# Substitutions in a minibinder against a bacterial AAA-type ATPase core domain

## The starting design

The target is a bacterial ATPase AAA-type core domain-containing protein, possibly just one domain of it, and the binder has 90 residues. Every structure and binding effect described here is predicted by computation, not measured.

Target sequence: MPNLNSLALSSNVTFFGGGNGLYILDEPEAALSPIKQMAMLTIINELVKKKSQFIIATHSPILMAYPDADIFVIDDDGIMKTPYKKTDNYIITRKFLENPEKMMGYLFE

Starting design: SSRRSQIIWVGGLTPVMEASGKEEEFARLLARYVRAETDEEKVDALEEFIELLEKVDDPEAERNAEPFRELLEYLRARVAAERASGGSSR

The two are predicted to dock like this:
Amino acid sequence: MPNLNSLALSSNVTFFGGGNGLYILDEPEAALSPIKQMAMLTIINELVKKKSQFIIATHSPILMAYPDADIFVIDDDGIMKTPYKKTDNYIITRKFLENPEKMMGYLFE
Amino acid sequence: SSRRSQIIWVGGLTPVMEASGKEEEFARLLARYVRAETDEEKVDALEEFIELLEKVDDPEAERNAEPFRELLEYLRARVAAERASGGSSR
Repeated sequence: MPNLNSLALSSNVTFFGGGNGLYILDEPEAALSPIKQMAMLTIINELVKKKSQFIIATHSPILMAYPDADIFVIDDDGIMKTPYKKTDNYIITRKFLENPEKMMGYLFE
Repeated sequence: SSRRSQIIWVGGLTPVMEASGKEEEFARLLARYVRAETDEEKVDALEEFIELLEKVDDPEAERNAEPFRELLEYLRARVAAERASGGSSR
């Protein structure tokens, strides 16, 4: 499995430090399948256990689900620290997946 | 309605940000860093972020700032290399 250092150098990702590094990831999910996003959570968890710091700009409800992270929603009106389950990313994705046919009905009216 | 929000996930810095009472200011600077289109803009945001970290009277804050200073050096070197290679974009 490629390590996060290798991924950090590939695009809009910034890495500094060894095992106590800083990782700044800008929409890292854009090139990743859901299974690969889950694998990224595993790598993030291993690095956080080793005192690494992460700042991730993301819209992925999979990456956002990491339990020990703070989520900030930033818009023109300000910044709001928001619980995962109160984010639009979680709410809309959950509702869509519970009943995709119903959601398609709303979208195509 | 359409939201143009950015979602910033933060791990490893939460205690420092909470202890300062300035979580919103830290998050705003991080968002500015991530949204920046040039290395020069990233340097500006990062300098302000580090200044804010240095104002927190907490030994953990100083240790946590060290990787950001390394990042700042890296970005400054990249900006200098771009200027040395013959110029700004038109």

The binder's only strand slots between target strands, forming backbone hydrogen bonds with F54, I56 and T58 on one side and D70, F72 and I74 on the other. Binder helix 1 lies near target Q53, D70 and K81. Helix 2 covers target F72, I74 and I79, while helix 4 rests against target F16, L22 and I55.

Each round alters the parent sequence, meaning the best design so far, and is compared with it. All substitutions are in the binder.

## Round 1: Q to V at position 6, A to Q at position 27, E to K at position 70

Strand residue Q6 makes a backbone hydrogen bond with target I74. A27 in helix 2 lies against target F72 and I79, and E70 in helix 4 grazes target F16 and G17.

The combination is predicted to improve binding and becomes the parent sequence. The strand slips by one residue: V6 takes over the bond to target T58 and the contact with M64 from binder I7, while binder S5 now pairs with I74. Q27 keeps the alanine's partners, and K70 stays peripheral. Valine plausibly suits both a strand and the nonpolar M64, but no substitution can be credited alone.

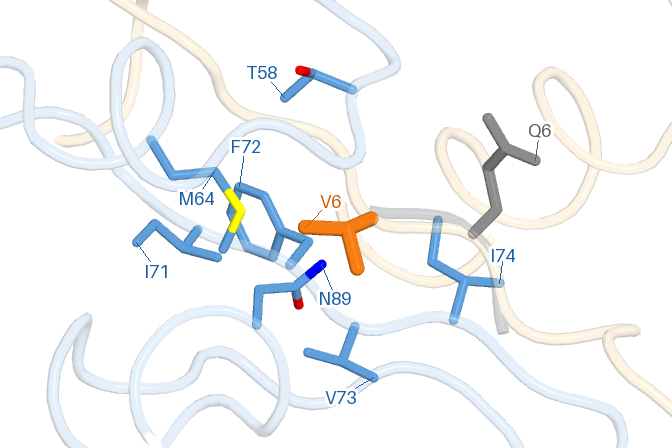
Q to V at position 6, with the old side chain gray, the new one orange and target residues, including T58, M64 and I74, blue. Here and below, any dashes link polar atoms that lie close in one sampled model; a bond that most other predictions lack is treated as absent in the text.

## Round 2: T to E at position 14

T14 in helix 1 touches and hydrogen-bonds to target D70. The substitution is predicted to be deleterious. E14 gains a salt bridge with target K81 but loses the hydrogen bond and brings negative charge beside D70, which probably outweighs the gain.

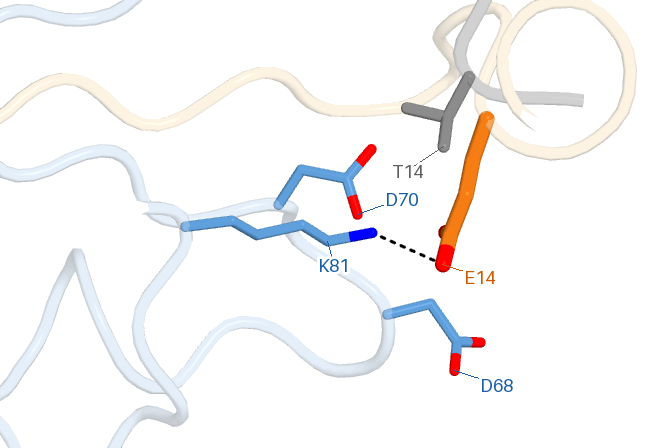
T to E at position 14, near target D70 and K81.

## Round 3: V to D at position 6

V6 pairs with the backbone of target T58 and leans on M64. Aspartate here is predicted to impair binding. D6 keeps both contacts and reaches target V73, but a carboxylate is likely costly among these nonpolar side chains.

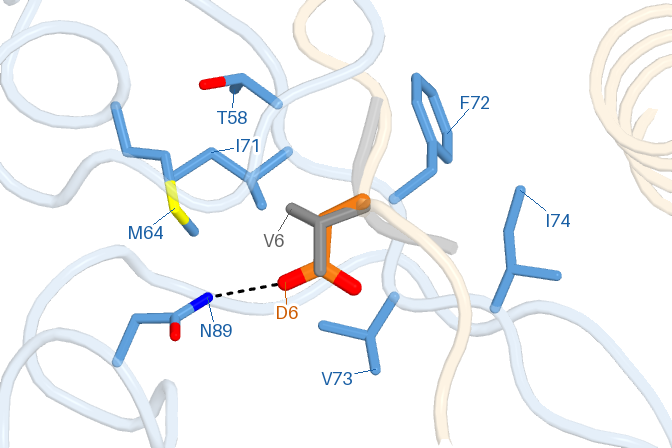
V to D at position 6, among target T58, M64 and V73.

## Round 4: W to Q at position 9, E to Y at position 23

Since the strand slipped, W9 lies on target I55 and F72, hydrogen-bonds to Q53 and pairs with the D70 backbone. E23 in helix 2 only brushes target K81.

Together the substitutions are predicted to be deleterious. Q9 retains just the backbone bond, while Y23 reaches F72. Losing the ring's packing is a plausible cause, though the two effects cannot be separated.

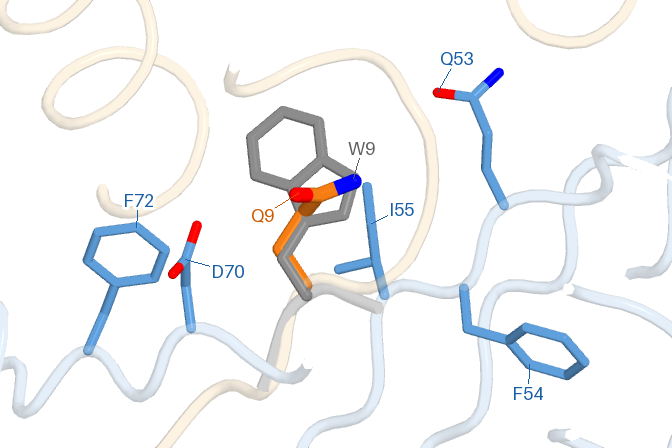
W to Q at position 9, with target Q53, I55, D70 and F72.

## Round 5: V to A at position 34

V34 in helix 2 sits against target I74. Alanine is predicted to impair binding severely, and the binder can no longer be placed reliably. Valine may help seat the helix, but that contact hardly explains so large an effect.

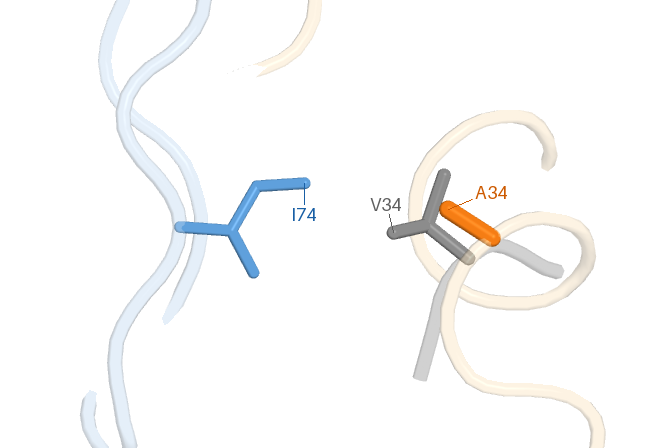
V to A at position 34, beside target I74.

## Round 6: F to E at position 68, K to Y at position 70

In helix 4, F68 rests on target L22 and Q53, and K70 skims target F16, G17 and G18. This pair is predicted to be strongly deleterious, leaving no trustworthy model of the complex. Putting a charge against L22 is the likelier problem, although the tyrosine may contribute.

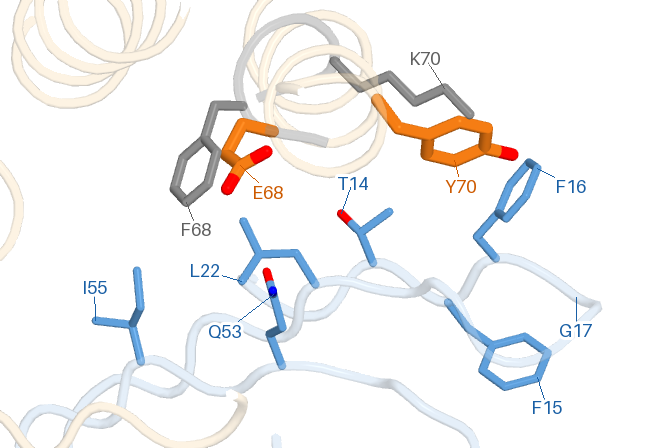
F to E at position 68 and K to Y at position 70, near target F16, G17, L22 and Q53.

## Round 7: E to F at position 23, Q to M at position 27

E23 lies just within reach of target K81, and Q27 contacts target F72 and I79. The pair is predicted to impair binding. M27 keeps those partners and F23 joins it on F72, but binder W9 and L30 lose contact with that ring. The newcomers may displace useful packing.

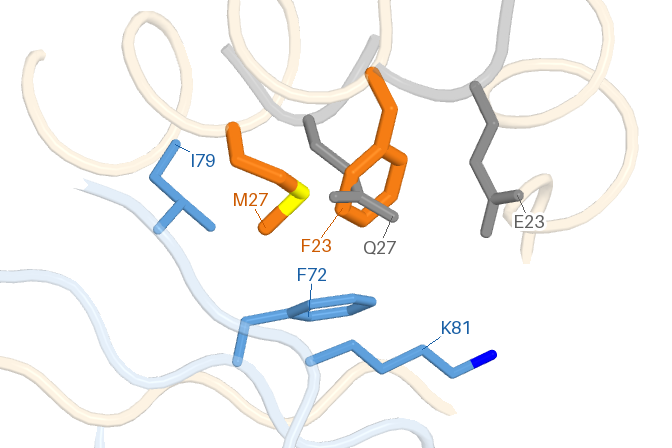
E to F at position 23 and Q to M at position 27, with target F72, I79 and K81.

## Round 8: W to F at position 9

W9 covers target I55 and F72 and hydrogen-bonds to Q53. Phenylalanine is predicted to be neutral, and the parent sequence keeps tryptophan. F9 preserves the packing and the backbone bond to target D70 but not the bond to Q53, suggesting that the aromatic surface matters more than that bond.

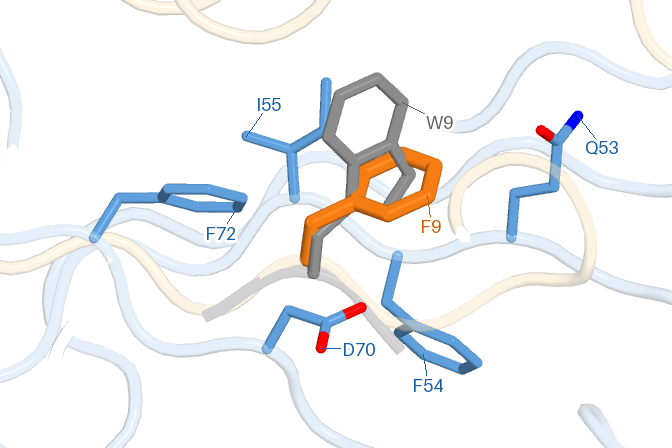
W to F at position 9, with target Q53, I55 and F72.

## Round 9: E to K at position 23

This substitution reverses the charge of E23, which loosely approaches target K81. It is predicted to be deleterious. K23 finds no lasting partner on the target. All the replacements tried here remove the acid, so attraction to K81 may matter despite the faint contact.

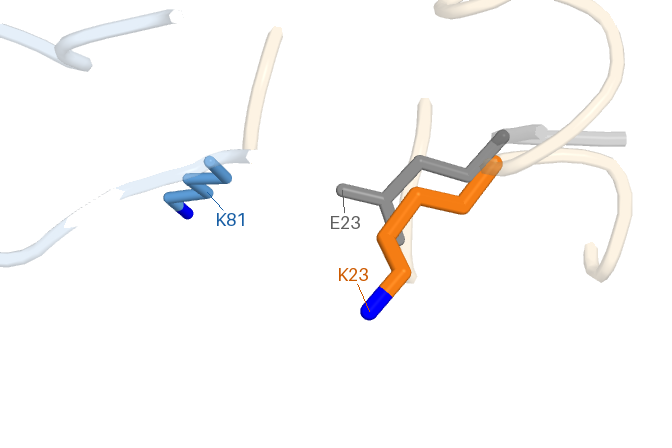
E to K at position 23, near target K81.

## Round 10: R to L at position 3

R3, in the loop before the strand, grazes target I74, D75 and D76. Leucine is predicted to impair binding. L3 also makes only glancing contacts, which explain little, though a positive charge may be helpful near the aspartates.

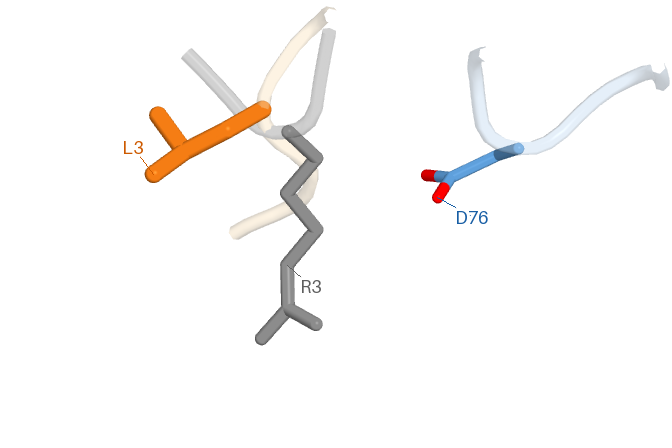
R to L at position 3, near target D76.

## Round 11: R to A at position 4, I to T at position 8

Loop residue R4 lies on target V73. Strand residue I8 pairs with the target I56 backbone and nestles among I56, T58, M64 and I71.

The combined effect is predicted to be deleterious. A4 leaves V73, and T8 keeps only its backbone bond. A hydroxyl probably suits this nonpolar pocket poorly, but either substitution could be responsible.

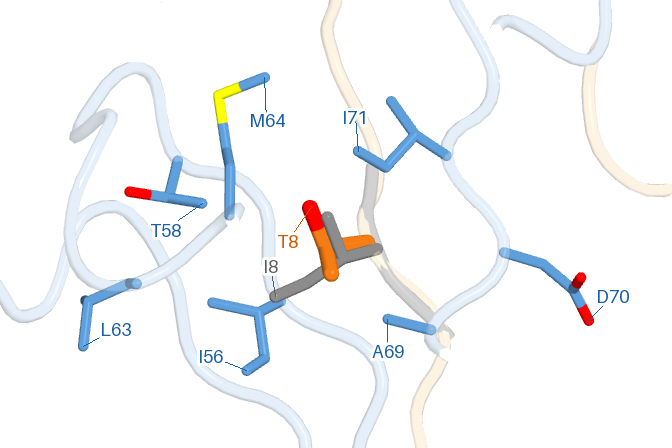
I to T at position 8, among target I56, T58, M64 and I71.

## Round 12: A to I at position 31

A31 in helix 2 touches target I74 and I79. Isoleucine is predicted to impair binding. I31 has the same partners, while binder L30 loses target F72 and binder V34 loses I74. Branching close to the backbone may nudge the helix out of place.

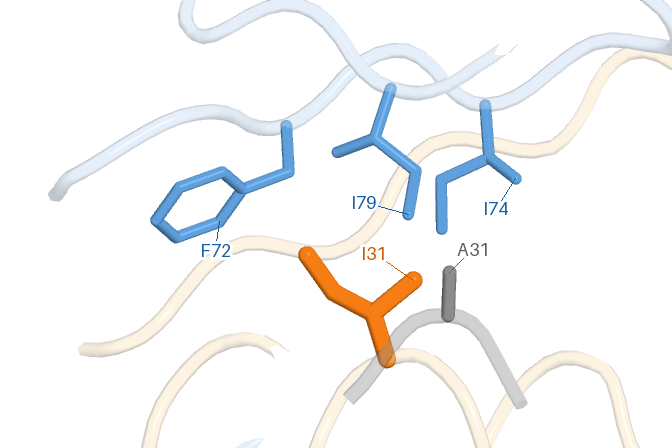
A to I at position 31, with target F72, I74 and I79.

## Round 13: A to Y at position 31

The parent sequence still has A31 against target I74 and I79. Tyrosine is predicted to be beneficial and is carried forward. Y31 keeps those contacts, extends over target G78 and hydrogen-bonds to the backbone of D75 and D76. Binder R35 also reaches D76. Unlike isoleucine, tyrosine seems to have the reach and polar tip to engage this turn.

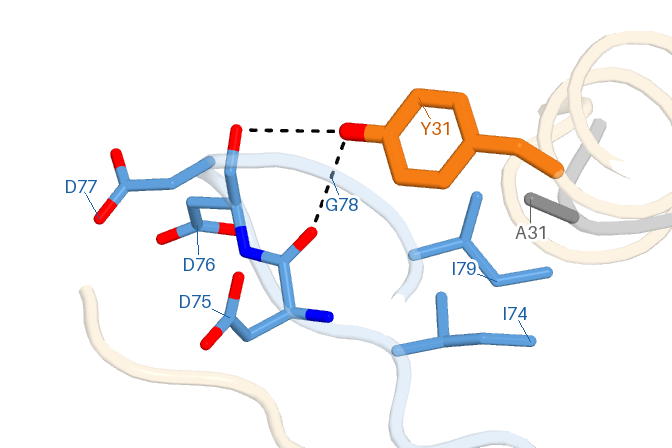
A to Y at position 31, beside target I74, D75, D76, G78 and I79.

## Round 14: V to N at position 6

V6 still bonds to the target T58 backbone and contacts M64. Asparagine is predicted to be deleterious. N6 loses both interactions and merely skims nearby residues. Since aspartate also fares worse, the site appears to dislike short polar side chains, charged or not.

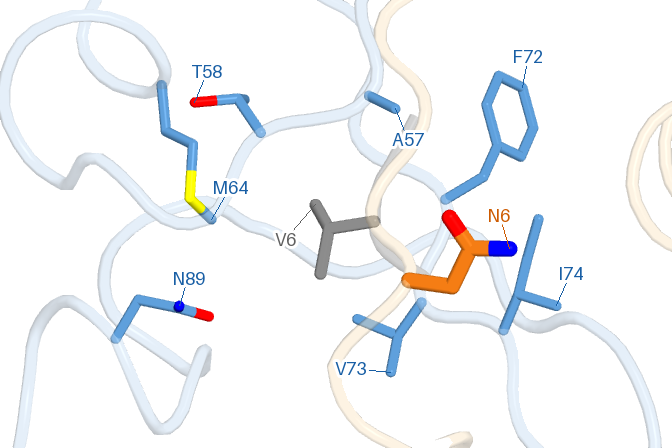
V to N at position 6, with target T58, M64 and V73.

## Round 15: L to N at position 13

L13 in helix 1 has only slight contact with target Q53. The substitution is predicted to impair binding. N13 makes no persistent target contact, a small change that does not explain the result. Asparagine's low helix propensity might contribute.

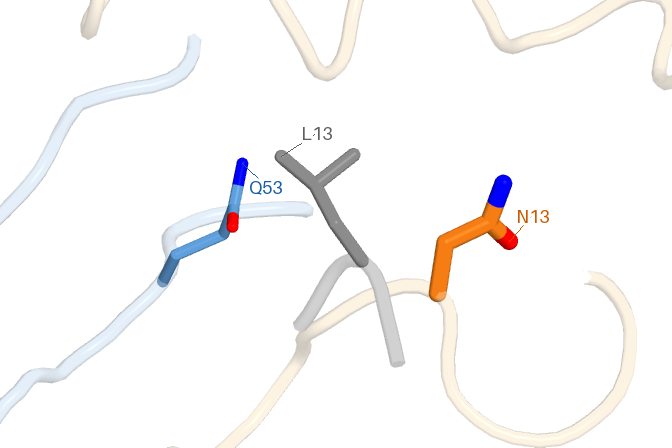
L to N at position 13, near target Q53.

## Round 16: W to R at position 9

W9 spans target I55 and F72, with hydrogen bonds to Q53 and the D70 backbone. Arginine is predicted to be strongly deleterious. R9 still touches I55 and F72 and adds a salt bridge with D70, but binder T14 loses its hold on D70 and binder E23 loses a salt bridge with target K81. The charge probably fits the hydrophobic patch badly and disturbs the neighboring polar contacts.

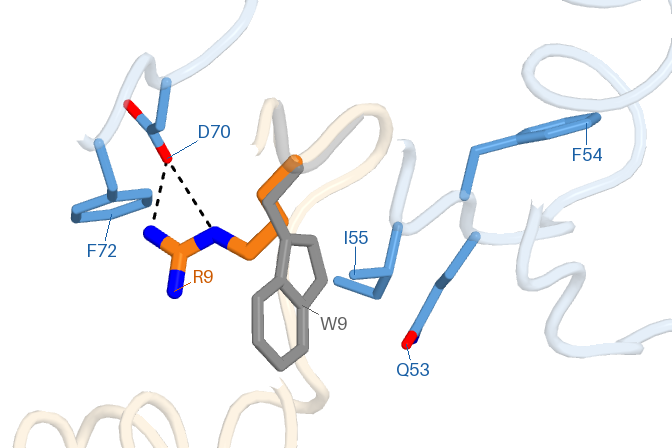
W to R at position 9, with target I55, D70 and F72.

## Round 17: V to L at position 6, I to V at position 8

V6 and I8 share a face of the strand and both contact target M64, with I8 also touching target I56, T58 and I71. The pair is predicted to improve binding and becomes the parent sequence. Both residues keep their backbone bonds and their contact with M64, although V8 gives up the other packing. Enlarging one nonpolar side chain while trimming its neighbor may give a better fit, but neither is tested alone.

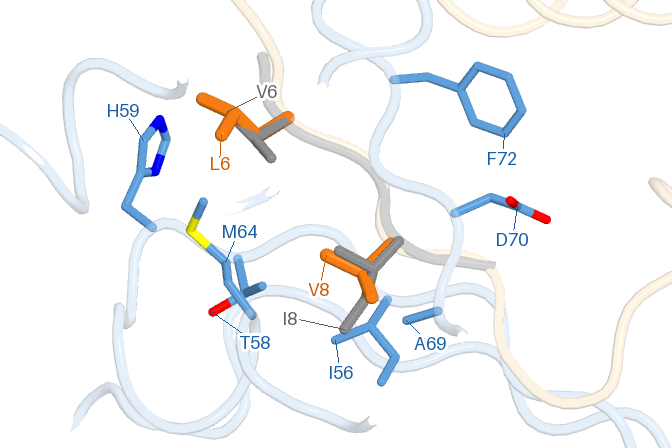
V to L at position 6 and I to V at position 8, with target I56, T58 and M64.

## The resulting design

The best design overall comes from round 17 and carries L6, V8, Q27, Y31 and K70. It is predicted to bind far better than the starting design, and its interface is modelled with confidence.

Final sequence: SSRRSLIVWVGGLTPVMEASGKEEEFQRLLYRYVRAETDEEKVDALEEFIELLEKVDDPEAERNAEPFRKLLEYLRARVAAERASGGSSR

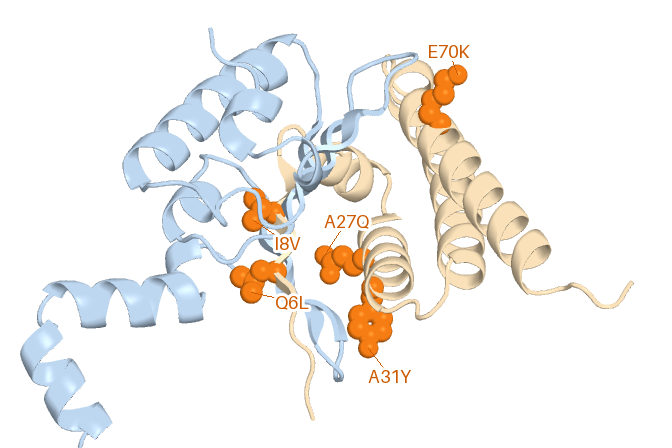
The whole final complex, with the target pale blue, the binder pale orange and side chains that differ from the start as orange spheres.

## What this target wants from a binder

The predictions favor a strand at binder positions 5 to 10 that pairs with target backbone on both sides. They prefer aliphatic side chains at 6 and 8, against target M64, and an aromatic ring at 9, over target I55.

In the helices, they favor tyrosine at binder position 31 to engage the target's D75 to G78 turn, and valine at 34 against target I74. They also support keeping binder T14 beside target D70, E23 near target K81 and, less certainly, F68 on target L22. Binder R3 and L13 appear worth retaining despite their sparse contacts.

The predictions disfavor polar or charged side chains at binder positions 6, 9 and probably 8, an acid at 14, lysine at 23, isoleucine at 31 and alanine at 34. A new salt bridge does not appear to compensate for disturbing contacts already in place.